Nanobody mutations against Yersinia DNA polymerase III subunit theta

A tyrosine on a proline-rich loop is the landmark of this site on theta, a subunit of Yersinia DNA polymerase III. Beside the loop, helices offer leucines, a tryptophan and several polar side chains to a nanobody binder. All structures here are computed, and every outcome is an assessment of the modelled interface, not a measurement.

Target sequence: MAGQSDYLPPELPYNICLWPQEYQEKLNLDLRASGLIKNLYERRTHRAHVLEAIERVPVHYREFFKQRLNYWRDRRDHRGETK

Starting nanobody: EVQLLESGGGEVQPGGSLRLSCAASGFDFEFYAMSWYRQAPGKQREWVSTIIFETVKHYAESVKGRFTISRDNAKNTLYLQMSSLRAEDTAVYYCAAESLRRLLEYGNTEGKFAYWGQGTLVTVKP

Predicted structure:
Amino acid sequence: MAGQSDYLPPELPYNICLWPQEYQEKLNLDLRASGLIKNLYERRTHRAHVLEAIERVPVHYREFFKQRLNYWRDRRDHRGETK
Amino acid sequence: EVQLLESGGGEVQPGGSLRLSCAASGFDFEFYAMSWYRQAPGKQREWVSTIIFETVKHYAESVKGRFTISRDNAKNTLYLQMSSLRAEDTAVYYCAAESLRRLLEYGNTEGKFAYWGQGTLVTVKP
Repeated sequence: MAGQSDYLPPELPYNICLWPQEYQEKLNLDLRASGLIKNLYERRTHRAHVLEAIERVPVHYREFFKQRLNYWRDRRDHRGETK
Repeated sequence: EVQLLESGGGEVQPGGSLRLSCAASGFDFEFYAMSWYRQAPGKQREWVSTIIFETVKHYAESVKGRFTISRDNAKNTLYLQMSSLRAEDTAVYYCAAESLRRLLEYGNTEGKFAYWGQGTLVTVKP
């Protein structure tokens, strides 16, 4: 059920700078999560660095950030599998 | 190397439908806002539609209710479903990709720093 952008409301302005701050921050964290997973799978980083990145996220966004990390990991696992 | 290859253009009768595709490669497709633009002969290029992820969709007023933008991130492909086509929709349609990180930092640049495809011609016959 969780999709790439299910945390965003459906009626956001075209210009991202005009989005409510919460959604700008969530987008930024999502982009960071996807980049970390990309680097992990391409062997440009390691698991300990990803865990440290979680600790640097503001507490009220940590669960969200973990959920996005899991989403991007699952996407990469499923890209290598035949359905 | 970044590539955007549009297809699906052709001739169609008024009221008809076409589906355009844009095959993307050479970048992380998921992290790009994807857009369609069009340019009719003798006119400036005009924005048609943008999709961010699968859900944040915007349309030019002239195409609302008739065009639907979508994307398939597993296939790195952007789509434009066009229906109720009119003579004024005749144009070369271009696929464009712009980094979400860049849009987050700088806002809308009207495609100034986007990657662009070569275009596909759509002709709506009288």

Numbering runs sequentially along each chain, not by an antibody scheme. At the start, the binder's CDR1 lies against target L31, S34 and W72, its CDR2 follows the target from Q4 to I16, and its CDR3 meets target Y14, Q24, N28 and L31. Each round mutates the best design so far, the incumbent, and is compared with it.

Round 1. Binder T55, in CDR2, hydrogen-bonds to target S5. What does T55R do?

Prediction: Binding is expected to stay about the same, so the start remains the incumbent. The arginine rests on target S5, forms a salt bridge with D6 and bonds to the L8 backbone. Immobilizing a long, flexible side chain may cost what these contacts earn.

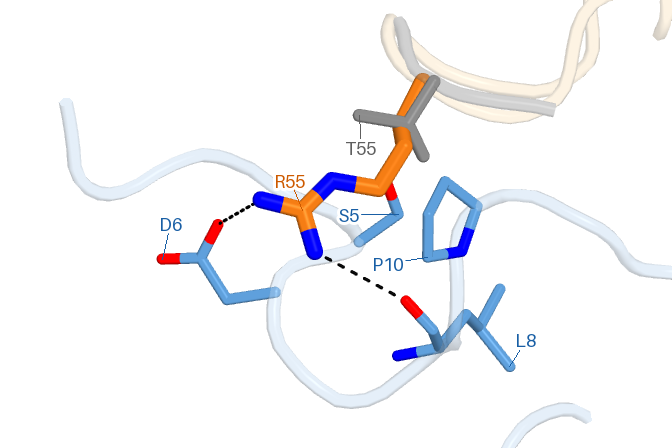
T55R beside target S5, D6, L8 and P10, with the old side chain gray, the new one orange and target residues blue. Each close-up shows one of several predicted models, with close polar atoms joined by dashes; the description keeps to bonds found in a majority of the models.

Round 2. In CDR1, binder F31 sits against target L31, S34 and W72. How does F31S fare?

Prediction: The predicted effect is neutral, and the incumbent stays. Serine only grazes target L31, which suggests that the ring brings little net benefit despite its contacts.

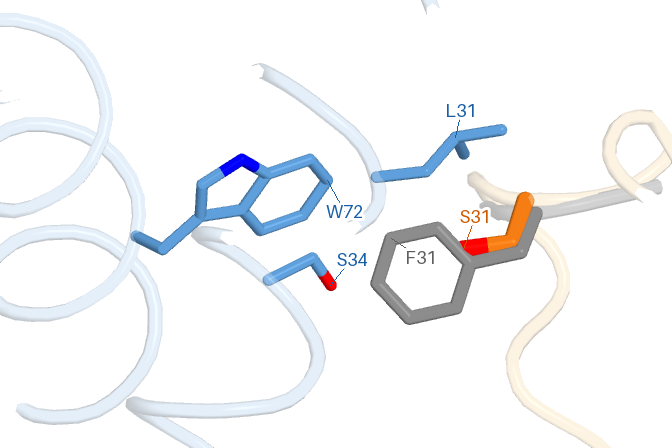
F31S with target L31, S34 and W72.

Round 3. What if the same binder ring, lying on target L31, S34 and W72, is replaced through F31L?

Prediction: This is predicted to strengthen binding, and F31L is carried forward. The leucine keeps contact with target S34 and W72, while binder R101 gains a hydrogen bond to target N28. Leucine may preserve packing that serine loses while fitting more easily than phenylalanine.

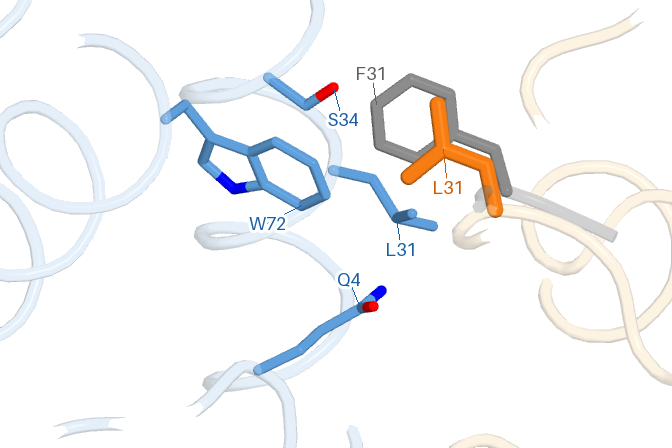
F31L with target Q4, L31, S34 and W72.

Round 4. Binder T55 now only brushes target S5 and P10, and binder E105, in CDR3, has no stable partner. What follows from T55V with E105K?

Prediction: Modelled binding is essentially unchanged, and neither is kept. Valine finds a nonpolar partner in target P10, the lysine makes no lasting contact, and binder R101 loses its bond to target N28. The gain and loss may cancel.

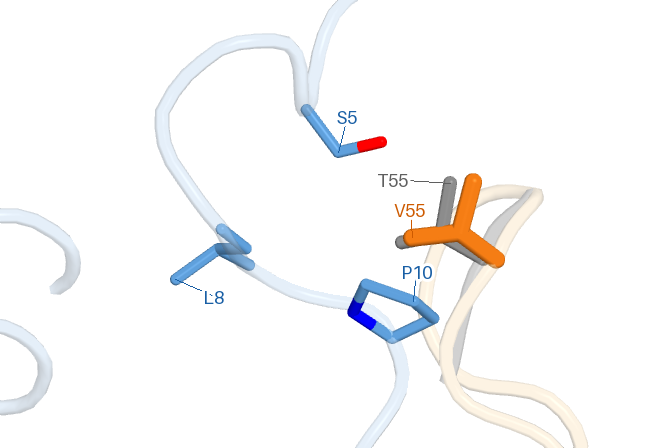
T55V with target S5, L8 and P10.

Round 5. In CDR3, binder R101 bonds to target N28 and leans on L31, while binder L104 covers target Q24, L27 and N28. What do R101K and L104P do together?

Prediction: The predicted effect is strongly negative, and both are dropped. The variant has no reliable placement on the target. Proline, which restricts the backbone and lacks an amide hydrogen, may distort CDR3, though this pair cannot separate the two mutations.

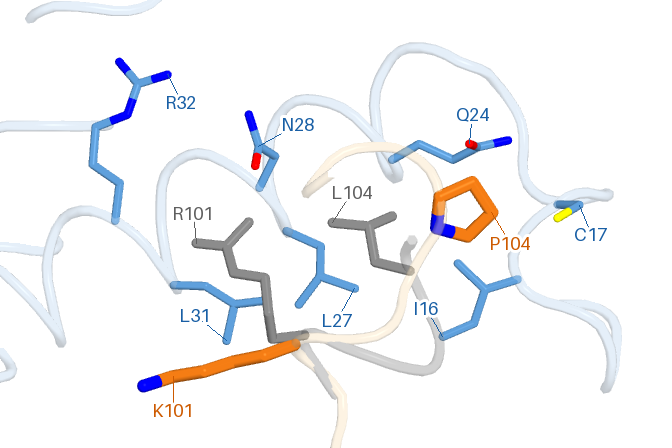
R101K and L104P laid onto the earlier design's pose, near target Q24, L27, N28 and L31.

Round 6. Binder F53, in CDR2, touches target Q4, S5, L8 and L27, while binder T55 skims target S5 and P10. How does F53L with T55R compare?

Prediction: The pair is predicted to strengthen binding and joins the incumbent. Leucine retains the ring's partners except target L27. Arginine lies along target S5 and P10, bonding to S5 through its own backbone and also to the L8 backbone. Binder E54 gains hydrogen bonds with target Q4 and S5. Less bulk at 53 may let CDR2 settle, but neither mutation is tested alone on this incumbent.

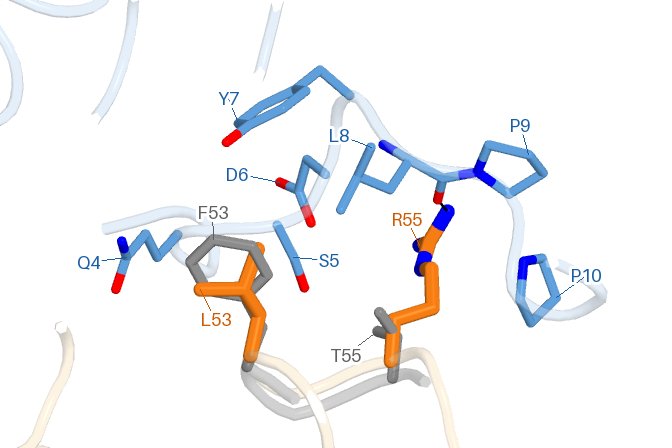
F53L and T55R with target Q4, S5, L8 and P10.

Round 7. Binder R55 engages target S5, L8 and P10, and binder N108, in CDR3, rests on target Y14. What comes of R55Q with N108T?

Prediction: They are predicted to weaken binding and are set aside. Glutamine makes only glancing contacts, while threonine touches target Y14 and N15. The lost hydrogen bonds at 55 are a plausible cause, although N108T may contribute.

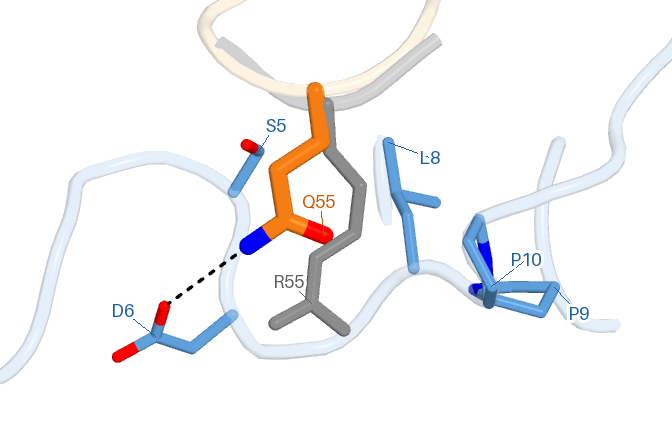
R55Q with target S5, D6, L8 and P10.

Round 8. Binder E30, in CDR1, touches target W72 and pairs with R75. Binder E54, in CDR2, bonds to target Q4 and S5. What about E30D with E54N?

Prediction: Computed binding holds level, and the incumbent stands. Aspartate keeps both partners, adding a salt bridge to target R79 and a backbone bond to Q4. Asparagine bonds to target S5 but not Q4. Further contacts appear elsewhere, so contacts alone do not explain the tie.

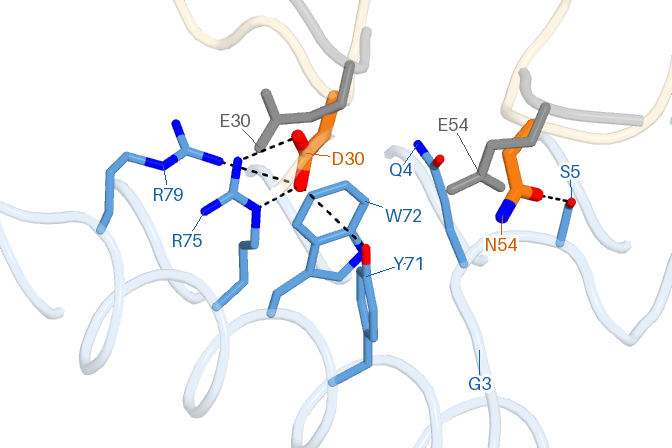
E30D and E54N with target Q4, S5, W72, R75 and R79.

Round 9. Binder L53 lies against target Q4, S5 and L8. What does L53G do?

Prediction: The predicted effect is positive, and L53G is carried forward. Glycine has no steady partner, but binder E30 now touches and bonds to target Y71, and binder L31 regains target S34. The salt bridge from binder D28 to target K38 is lost, as are the bonds from binder E54 and R101 to target Q4 and N28, respectively. Removing the side chain may relieve crowding or free the backbone, letting the nanobody reseat.

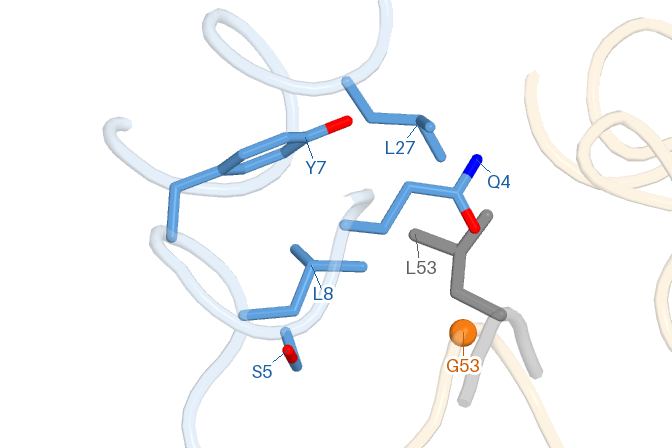
L53G with target Q4, S5, L8 and L27.

Round 10. Binder L104 sits on target Q24, L27 and N28. How does L104Y fare?

Prediction: Little change in binding is expected, and leucine stays. Tyrosine keeps target Q24 and N28 but loses L27, so this helical surface seems to accept a ring without rewarding it.

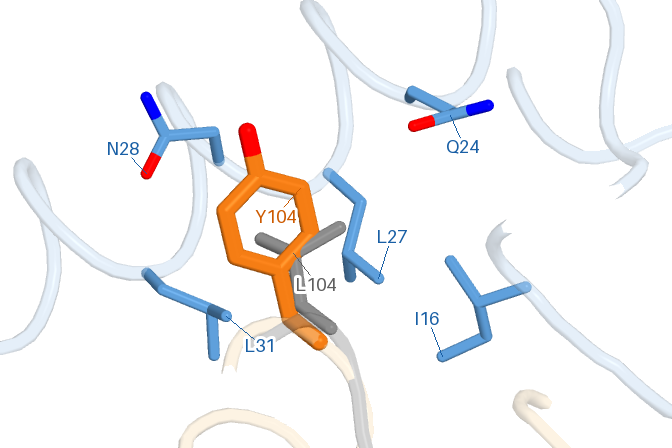
L104Y with target Q24, L27 and N28.

Round 11. Binder E54 now grazes target G3 and S5, while binder R55 bonds to the target L8 backbone and touches P10. What follows from E54Q with R55S?

Prediction: The predicted effect is neutral, and neither is adopted. Glutamine finds no stable partner, serine reproduces both arginine contacts, and binder R101 regains its bond to target N28. Hydrogen bonding at 55 may matter more here than charge.

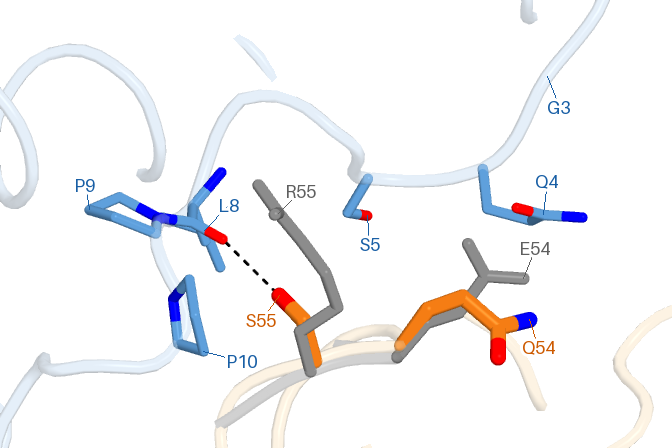
E54Q and R55S with target G3, S5, L8 and P10.

Round 12. In the incumbent, binder R101 leans on target L31. What happens with R101A?

Prediction: Modelled binding hardly moves, and the incumbent is retained. Alanine scarcely reaches target L31, implying that the arginine's packing adds little.

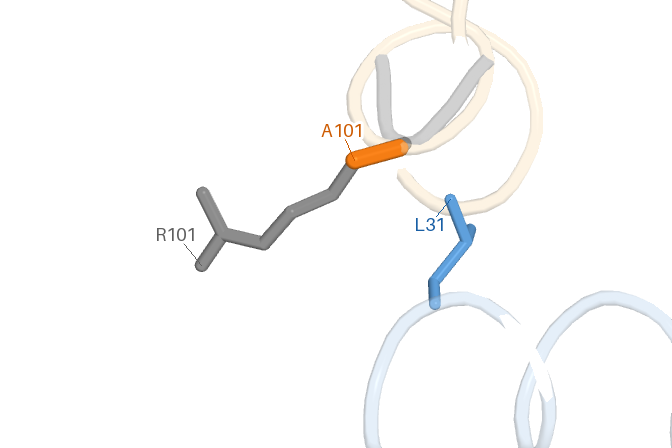
R101A with target L31.

Round 13. What does R101Q do to the same contact between binder R101 and target L31?

Prediction: Binding is predicted to be comparable, so arginine remains. Glutamine also rests on target L31, and a positive charge appears unnecessary here.

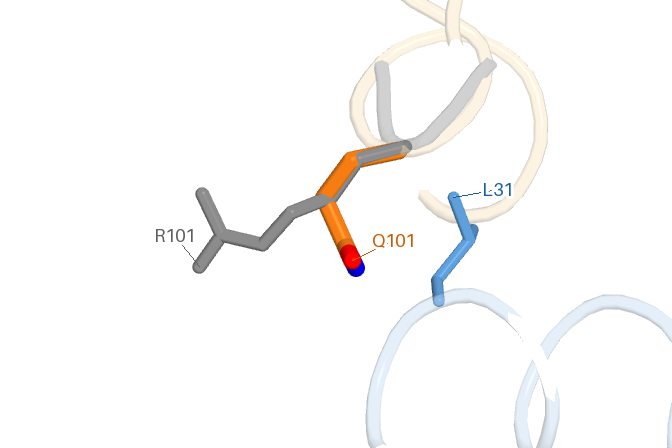
R101Q with target L31.

Round 14. Binder L100, in CDR3, also meets target L31. How does L100D compare?

Prediction: It is predicted to weaken binding greatly and is discarded. No dependable bound arrangement emerges. Aspartate probably pays heavily for shedding water beside a leucine that cannot balance its charge.

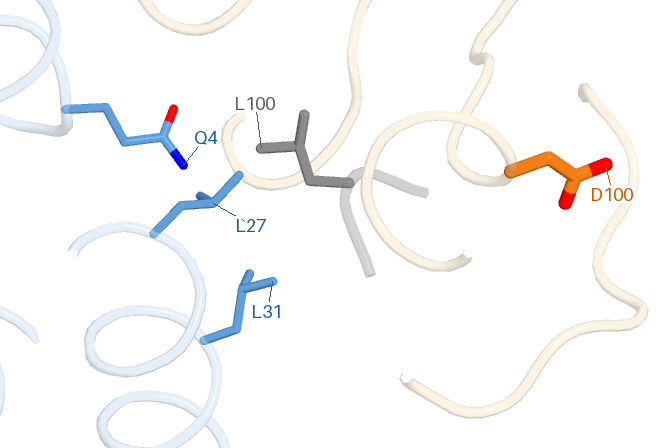
L100D laid onto the earlier design's pose, near target Q4, L27 and L31.

Round 15. With binder L100 still against target L31, what does L100F do?

Prediction: The predicted effect is about neutral, and leucine is kept. The ring spans target Q4, L27 and L31. Elsewhere, binder L31 meets target L31, and binder W47 and N108 engage target Y14. Nonpolar character seems to matter more at 100 than extra reach.

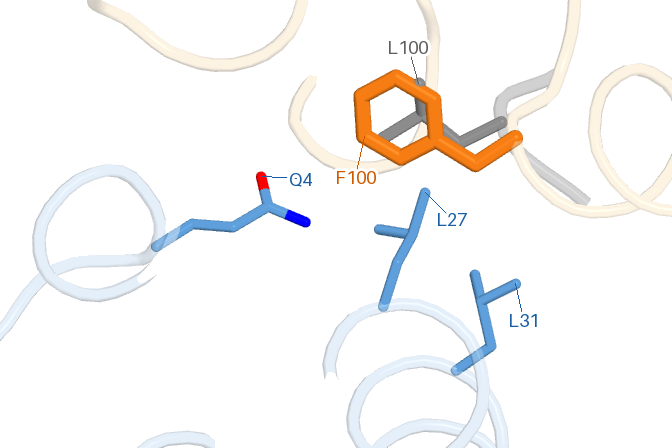
L100F with target Q4, L27 and L31.

Round 16. Binder G107, in CDR3, lightly brushes target N15 and C17. What comes of G107Y?

Prediction: The predicted effect is negative, and glycine stays. Tyrosine lies against target C17, a contact that does not explain the decline. The loop may need glycine's small size or backbone freedom.

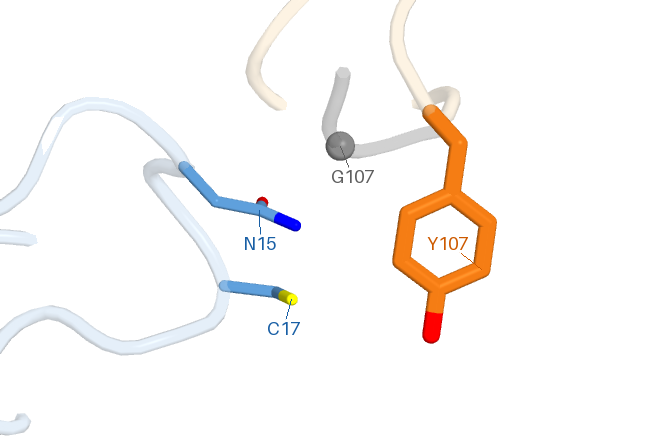
G107Y with target N15 and C17.

The best design of the series is the incumbent from round 9. It differs from the start by F31L, F53G and T55R, and is predicted to bind far more strongly.

Final nanobody: EVQLLESGGGEVQPGGSLRLSCAASGFDFELYAMSWYRQAPGKQREWVSTIIGERVKHYAESVKGRFTISRDNAKNTLYLQMSSLRAEDTAVYYCAAESLRRLLEYGNTEGKFAYWGQGTLVTVKP

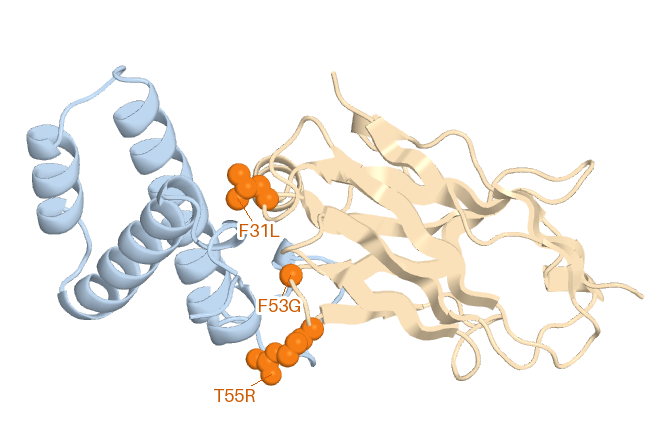
The whole final complex, with the target pale blue, the binder pale orange and side chains that differ from the start as orange spheres.

The predictions favor a binder that holds both the target's loop and its helices. On the loop, binder T50 and H58 meet target Y14, with H58 also bonding to the target L12 and Y14 backbones, while binder I52 and V56 touch target W19 and L12. These binder positions are never varied, so their preferences are untested. At binder 55, arginine or serine can bond to the target L8 backbone while touching P10.

On the helices, the predictions favor leucine at binder 31 and a nonpolar residue at 100, facing target L31. Either acid serves at binder 30, opposite target R75, and leucine or tyrosine serves at 104, while 101 is permissive. Glycine is the best residue tried at binder 53 and 107. The models argue against bulk at those two positions, against aspartate at 100 and, less certainly, against proline at 104 or losing the hydrogen bonds at 55. Additional contacts alone do not reliably improve predicted binding.